The target is HPr, a small bacterial phosphocarrier protein from the sugar phosphotransferase system. The site is a patch of neighboring helices and loops, including the C-terminal tail, and the binder is a nanobody (VHH).

Target sequence: MTEQTRTVLITNRRGLHARASAKFVTLASTQPCEVRVAKDGSTVTGTSIMGLMMLGAAMGDTITISAAGDGADVTVEALAALVEAKFGED

Starting nanobody: EVQLVESGGGVVQPGGSLRLSCAASGFTGIIDTMYWYRQAAGIERELIASIFEGGVTYYVDSVKGRFTISRDNSENTMYLQMNSLRAEDTGLYYCAAMILESGLFGMYWGQGTLVTVSS

Predicted structure:
Amino acid sequence: MTEQTRTVLITNRRGLHARASAKFVTLASTQPCEVRVAKDGSTVTGTSIMGLMMLGAAMGDTITISAAGDGADVTVEALAALVEAKFGED
Amino acid sequence: EVQLVESGGGVVQPGGSLRLSCAASGFTGIIDTMYWYRQAAGIERELIASIFEGGVTYYVDSVKGRFTISRDNSENTMYLQMNSLRAEDTGLYYCAAMILESGLFGMYWGQGTLVTVSS
């Protein structure tokens, strides 16, 4: 099965902090595919707030969002959109 | 019980316009984010636009410049102005909302409103 990935830049001031991670997890939990997020060689499930926060992604860092299976492309696009919108914050 | 009710769908010719509405009710918290998704037959529903409580918007490339999302926080209502409609815009348009209640986010969906663009 072809894996879909999107690498995105974190541009909100607080990075992948608790509120941003909670929004990410909430959206990821509604997607048709299992989501994974990677940074600097570490990979966590996209549905763990603590996992996402432990990646330590700050403003200026990049993360890689991945999914595999049916609907993987729309899944990674939806989550990349949230990140590109700075999680709706500064 | 959270309810999202879409309206404004219909049949329109290519190049035409429609305005969709989504009214949210049945909650006591804050609507953090509202979304429009669309679903063509045989395809997973896809995000097309979103708007955050503070007014930040996002659009996928296929609708950018043609669609405008807006929200009225006092009425808990979101709108999608769709201009320059094309046949590929045909589909079921879903409203969705991420709502913060008692410190927890939840994601909620409407039933959809049908948009048909036919020549």
């Amino acid at each position: 099965m072809t894996e879909q990935t999107r690498t995105v830049l974190i541009t909100n001031r607080r990075g992948l902090h608790a509120r941003a991670s909670a929004k990410f997890v909430t959206l990821a939990s509604t997607q048709p595919c299992e989501v994974r997020v990677a940074k600097d060689g570490s990979t966590v499930t996209g549905t763990s707030i603590m996992g996402l926060m432990m990646l330590g992604a700050a403003m200026g860092d990049t993360i890689t969002i991945s999914a595999a299976g049916d609907g993987a492309d729309v899944t990674v696009e939806a989550l990349a959109a949230l990140v590109e919108a700075k999680f709706g914050e500064d | 019980e959270v309810q999202l009710v879409e309206s404004g769908g219909g049949v329109v010719q290519p190049g035409g316009s429609l305005r969709l509405s989504c009214a949210a009710s049945g909650f006591t918290g804050i609507i953090d984010t509202m979304y429009w998704y669309r679903q063509a037959a045989g395809i997973e529903r896809e995000l097309i636009a979103s708007i955050f409580e503070g007014g930040v918007t996002y659009y996928v490339d296929s609708v950018k410049g043609r669609f405008t999302i807006s929200r009225d926080n006092s009425e808990n209502t979101m709108y999608l102005q769709m201009n320059s409609l094309r046949a590929e815009d045909t589909g079921l348009y879903y409203c969705a909302a991420m709502i913060l209640e008692s410190g927890l986010f939840g994601m909620y969906w409407g039933q959809g409103t049908l948009v048909t663009v036919s020549s």

All complexes here are models, and every binding outcome is a prediction drawn from them, not a measurement. Residues are numbered sequentially along each chain, not by an antibody scheme, and mutations are always in the nanobody.

## Design 1: Phe52→Leu and Phe105→Leu

Phe52 in CDR2 rests against target Leu82, Ala85, Phe87 and Gly88, while Phe105 in CDR3 lies along target Arg19, Ala22, Lys23 and Thr26. With leucine at both positions, the design ranks far worse than the start and has no reliable docking arrangement. Lost aromatic surface may be responsible, but the pair doesn't show which ring matters.

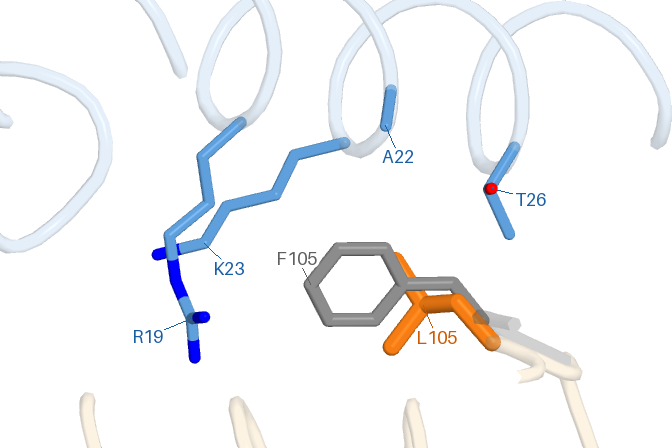
Phe105→Leu laid onto the earlier pose, with the old side chain gray, the new one orange, and target Arg19, Ala22, Lys23 and Thr26 blue. Dashes in these pictures mark polar contacts in a single prediction; the text counts only contacts that most of the models share.

## Design 2: Phe52→Trp and Gly106→Asp

This enlarges the ring beside target Leu82 and Phe87 and adds a charge at Gly106, which only grazes target Thr26. It comes out far behind the start in the prediction. The complex is uncertain, and either crowding or a poorly accommodated carboxylate could be the cause.

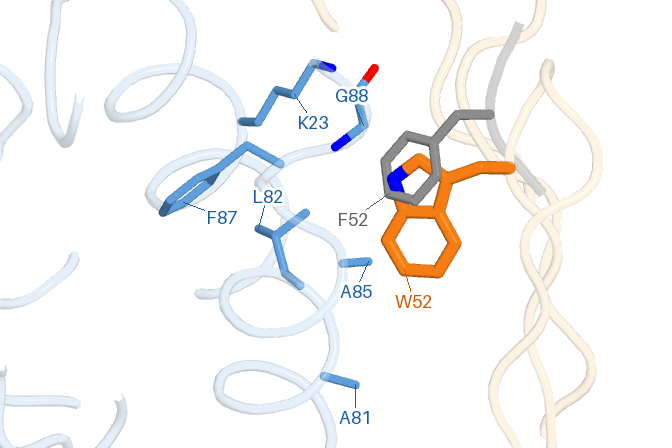
Phe52→Trp with target Leu82, Ala85, Phe87 and Gly88.

## Design 3: Phe105→Glu

Here only the ring lying along target Arg19 and Lys23 changes. The design ranks worse, and its placement is unreliable. An acid might seem suited to these basic neighbors, but their hydrocarbon stems, together with target Ala22, probably offer a surface better suited to a nonpolar ring.

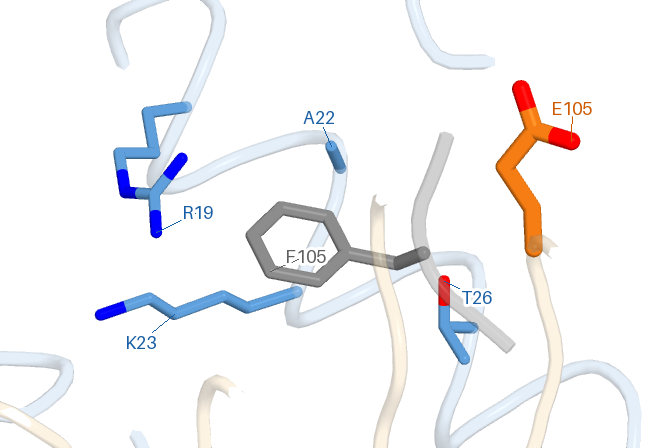
Phe105→Glu with target Arg19, Ala22, Lys23 and Thr26.

## Design 4: Asp32→Glu and Phe52→Thr

Asp32 in CDR1 forms salt bridges with target Arg19 and Lys23, and Phe52 covers the patch around target Phe87. The double mutant is predicted to bind much more weakly, with no dependable contacts to inspect. Glutamate's extra reach might misplace the charge, though that can't be separated from losing the ring.

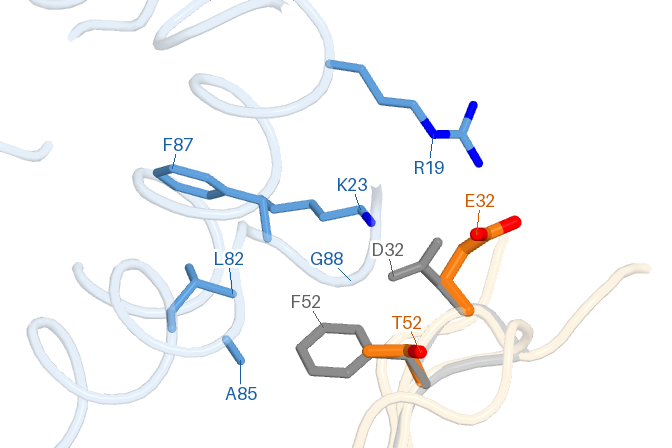
Asp32→Glu and Phe52→Thr overlaid on the earlier pose, with target Arg19, Lys23, Leu82 and Phe87.

## Design 5: Val56→Met

Val56 in CDR2 just brushes target Ala85. With methionine the ranking is about the same, so the start remains the best design so far. Met56 reaches target Ala85 and Gly88, while nanobody Glu44 trades target Pro32 for Gly71 and Val74. The added contact apparently brings no net benefit.

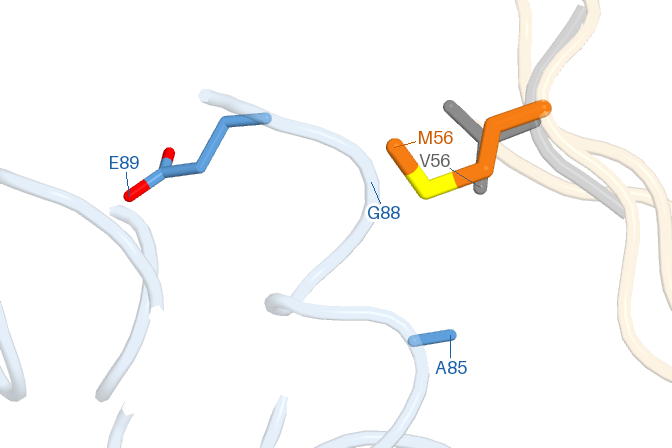
Val56→Met with target Ala85, Gly88 and Glu89.

## Design 6: Phe52→Leu and Phe105→Ala

These mutations remove the rings facing target Leu82 and Lys23, respectively. The result ranks far worse, and the model cannot settle on a complex. Alanine leaves little to cover the target helix, a plausible cost given design 3, though Leu52 may contribute.

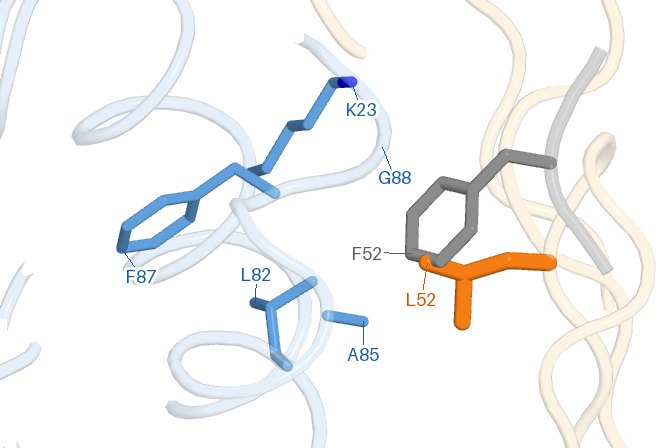
Phe52→Leu with target Leu82, Ala85, Phe87 and Gly88.

## Design 7: Phe105→Trp

The phenyl ring spanning target Arg19 to Thr26 becomes a larger indole. Predicted binding is much weaker, and no convincing arrangement emerges. Since glutamate also falls behind, this position seems to need phenylalanine's shape as well as its nonpolar character.

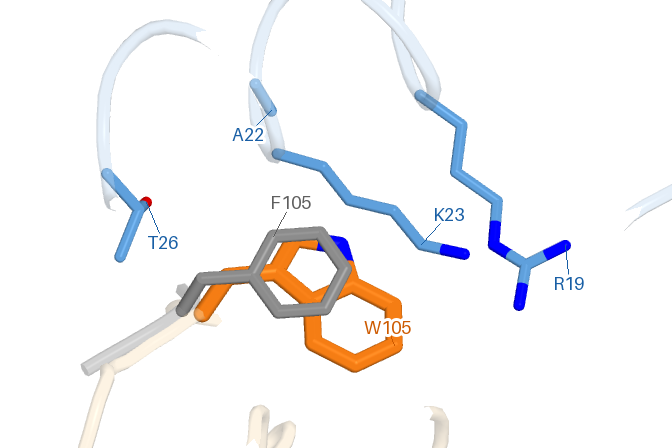
Phe105→Trp with target Arg19, Ala22, Lys23 and Thr26.

## Design 8: Asp32→Thr

A neutral, branched residue replaces the acid paired with target Arg19 and Lys23. This comes out far behind in the prediction, with the nanobody's position unresolved. The likely cost is the loss of a negative charge facing a basic patch.

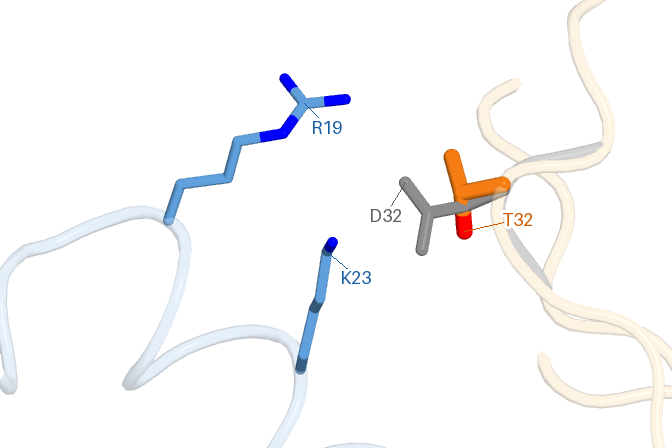
Asp32→Thr on the earlier pose, with target Arg19 and Lys23.

## Design 9: Thr33→Ile

Thr33 in CDR1 makes no consistent contact with the target. Isoleucine ranks better, making this the best design so far, and Ile33 is carried forward.

The new side chain only skims target Leu82. Nanobody Asp32 meanwhile loses its salt bridge to target Arg19 and its packing against Lys23, though it still pairs with that lysine's charge. These contacts don't explain the gain, but a more hydrophobic residue may suit the leucine's surroundings or help shape CDR1.

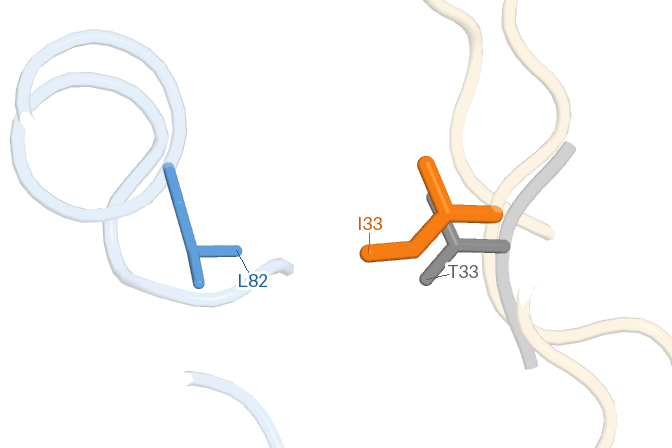
Thr33→Ile with target Leu82.

## Design 10: Tyr35→Val and Phe52→Leu

Tyr35 lightly contacts target Leu27, and Phe52 still sits against the patch around target Phe87. Shrinking both ranks far worse than design 9. Without a trustworthy complex or either mutation tested alone, the loss can't yet be apportioned.

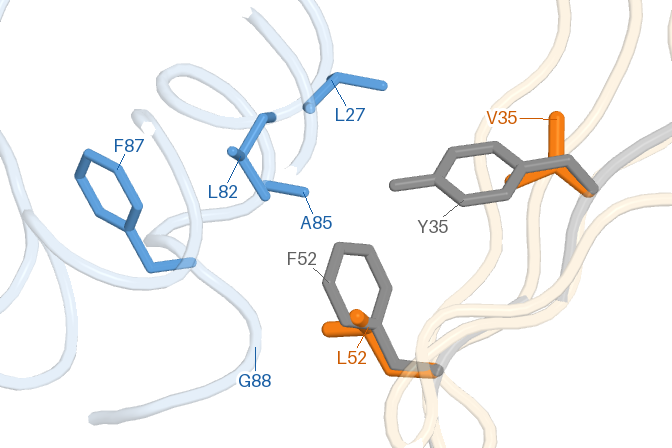
Tyr35→Val and Phe52→Leu on the earlier pose, with target Leu27, Leu82, Ala85 and Phe87.

## Design 11: Met98→Ile

Met98 in CDR3 nestles against target Lys23, Thr26 and Leu27. The isoleucine variant is predicted to bind far more weakly, and its docking is uncertain. Both residues are hydrophobic, so shape is the likely issue: methionine's flexible, unbranched chain can reach where a shorter, branched one may not.

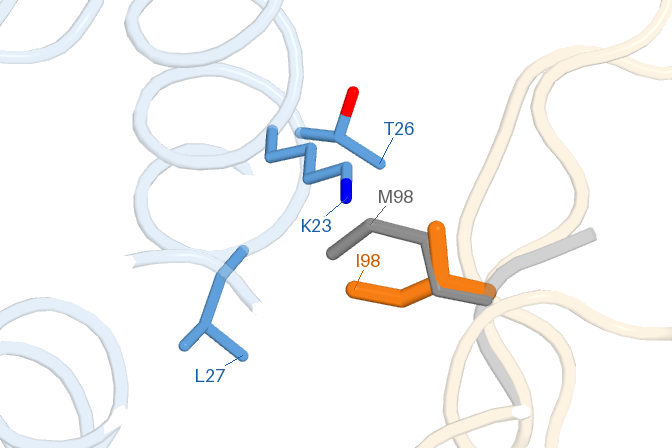
Met98→Ile on the earlier pose, with target Lys23, Thr26 and Leu27.

## Design 12: Tyr58→Arg

In the best design so far, Tyr58 in CDR2 hydrogen-bonds to target Glu77 and leans on Ala81. Arginine falls far behind in the prediction and yields no reliable complex. It could in principle pair with the glutamate, but probably cannot replace a flat ring lying over a small alanine.

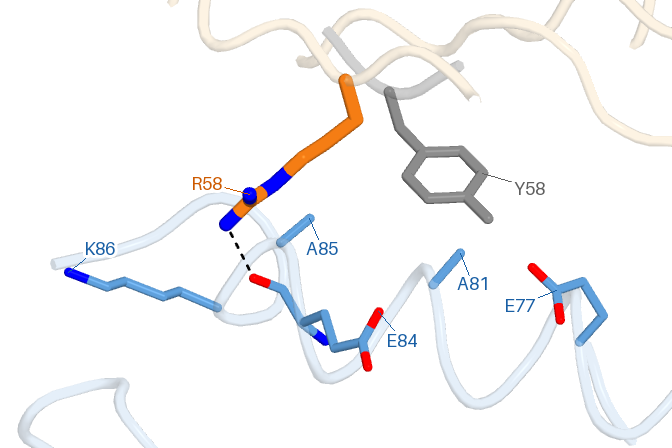
Tyr58→Arg with target Glu77, Ala81 and Glu84.

## Design 13: Met107→Trp

Met107 in CDR3 lies against target Thr30. With tryptophan the design ranks far worse, and its binding mode is unclear. A bulky, rigid ring may not fit a space to which methionine can adapt.

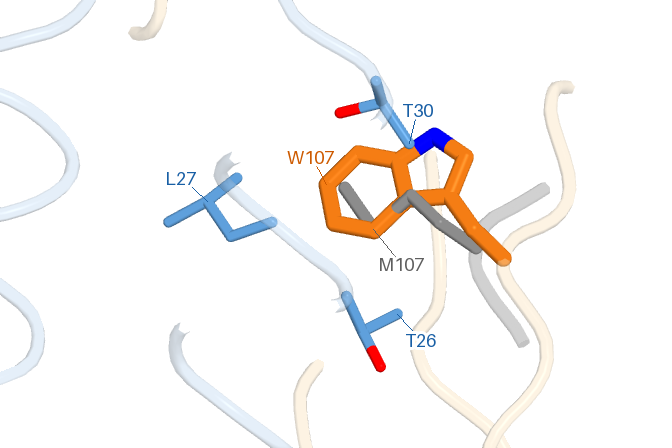
Met107→Trp with target Thr26, Leu27 and Thr30.

## Design 14: Met98→His

A polar ring replaces the chain contacting target Lys23, Thr26 and Leu27. The prediction is for much weaker binding, without a well-defined complex. Taken with isoleucine, this suggests the spot needs a side chain that is both nonpolar and flexible.

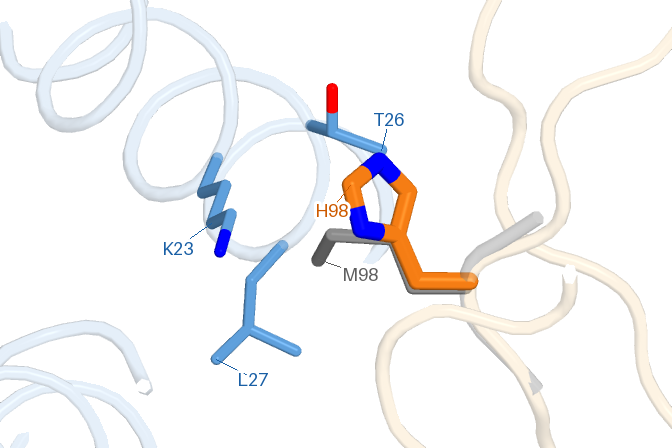
Met98→His on the earlier pose, with target Lys23, Thr26 and Leu27.

## Design 15: Phe52→Ser

This removes the ring covering target Leu82, Ala85, Phe87 and Gly88. The ranking is essentially unchanged, and design 9 remains the best design so far. Ser52 retains contact only with target Gly88, so the ring seems to contribute less than its footprint suggests. That casts suspicion on the partner mutations in the earlier pairs, although those put other residues at 52 and mostly lack Ile33.

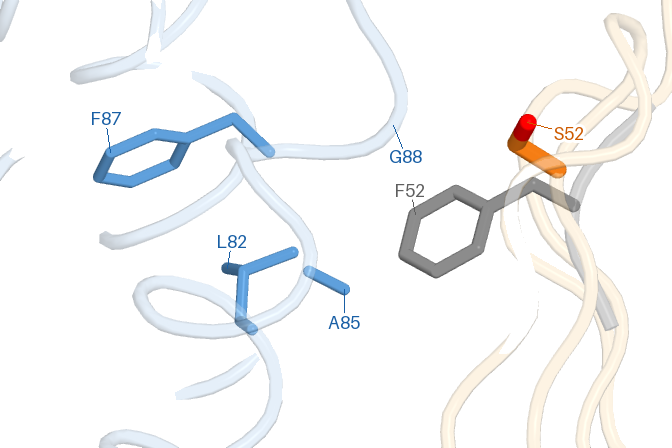
Phe52→Ser with target Leu82, Ala85, Phe87 and Gly88.

## Design 16: Tyr35→Leu

Tyr35, with its marginal contact to target Leu27, now changes alone. The design ranks far worse and cannot be placed with confidence. So slight a contact doesn't explain the loss. The tyrosine may instead support the nanobody's binding loops, which would also fit design 10.

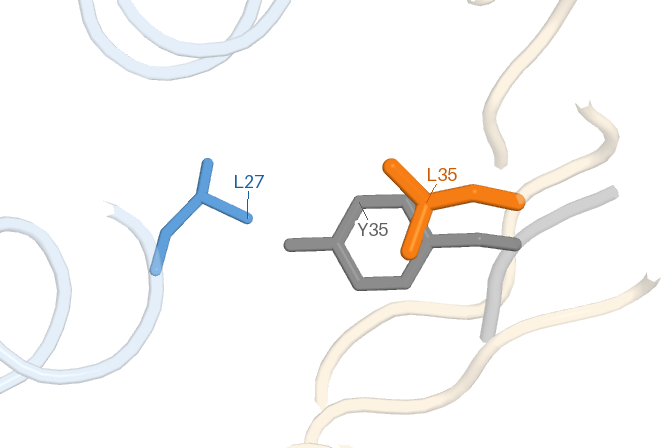
Tyr35→Leu with target Leu27.

## Design 17: Val56→Arg

In design 9, Val56 has no persistent target contact. Arginine comes out ahead in the prediction and joins Ile33 in the best design so far.

Arg56 hydrogen-bonds to the backbone of target Ala85 and Glu89, lies against Ala85 and Lys86, and forms a salt bridge with Asp90. These interactions apparently outweigh the nearby positive charge of target Lys86. Methionine offers length without benefit in design 5, so arginine's polar tip is the likely difference.

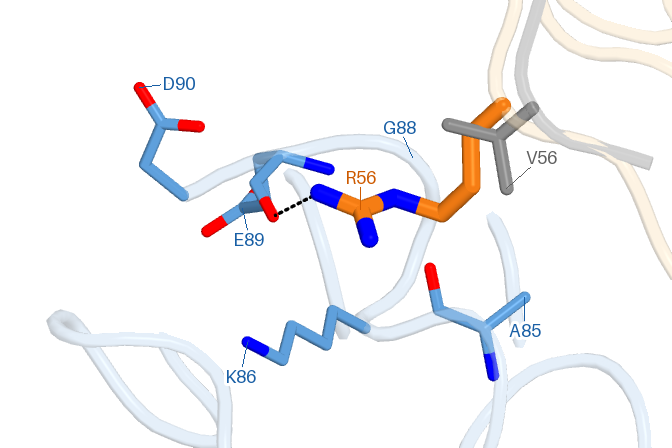
Val56→Arg with target Ala85, Lys86, Glu89 and Asp90.

## Design 18: Phe52→Tyr and Gly106→Val

Phe52 meets target Leu82, Ala85, Phe87 and Gly88, while Gly106 sits at the edge of target Thr26. The pair ranks better than design 17, and both mutations are kept. Tyr52 has the same neighbors as before and Val106 still only grazes the threonine, so the contacts don't reveal why it gains or which mutation is responsible.

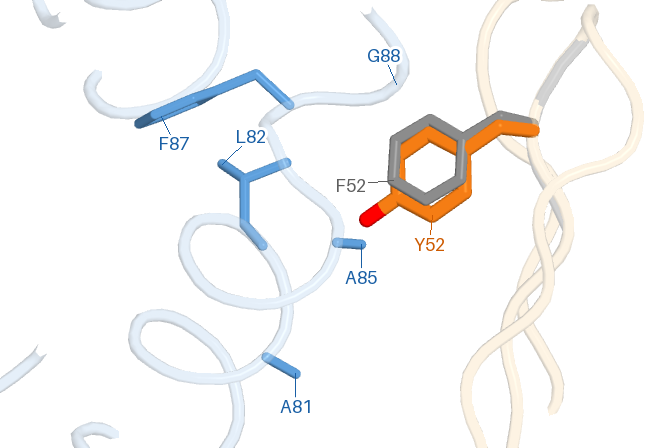
Phe52→Tyr with target Leu82, Ala85, Phe87 and Gly88.

## The overall best design

Design 18 carries Thr33→Ile, Phe52→Tyr, Val56→Arg and Gly106→Val. It ranks far better than the start and has a confidently modeled interface.

Final nanobody: EVQLVESGGGVVQPGGSLRLSCAASGFTGIIDIMYWYRQAAGIERELIASIYEGGRTYYVDSVKGRFTISRDNSENTMYLQMNSLRAEDTGLYYCAAMILESGLFVMYWGQGTLVTVSS

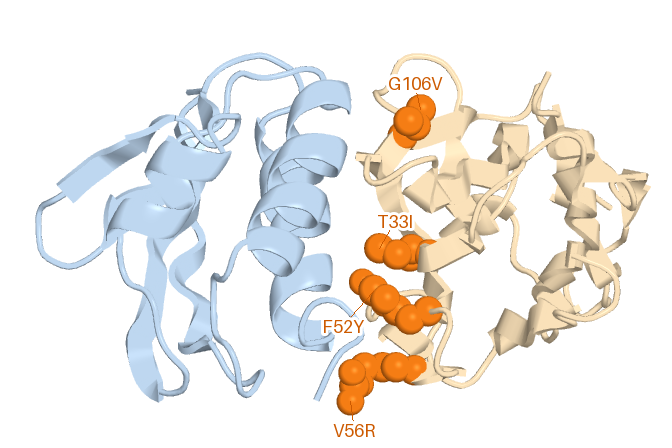
The whole final complex, with the target pale blue, the nanobody pale orange, and side chains that differ from the start as orange spheres.

## What this target wants

Along the target helix from Arg19 to Thr30, the predictions favor keeping the nanobody's Asp32 to pair with target Lys23, a phenyl ring at 105, and flexible methionines at 98 and 107. They also favor nanobody Tyr58 over target Ala81, Tyr35 despite its slight contact, and hydrophobic isoleucine at 33.

At the target's tail, they favor a long hydrogen-bond donor at nanobody position 56. Arginine's backbone hydrogen bonds persist in the final model, while its salt bridge to target Asp90 does not. Nanobody position 52 is more permissive, tolerating serine and ranking better as tyrosine when paired with Val106.

The predictions argue against removing the charge at 32, putting aliphatic residues at 35, arginine at 58, branching or a polar ring at 98, an acid at 105, or tryptophan at 105 or 107.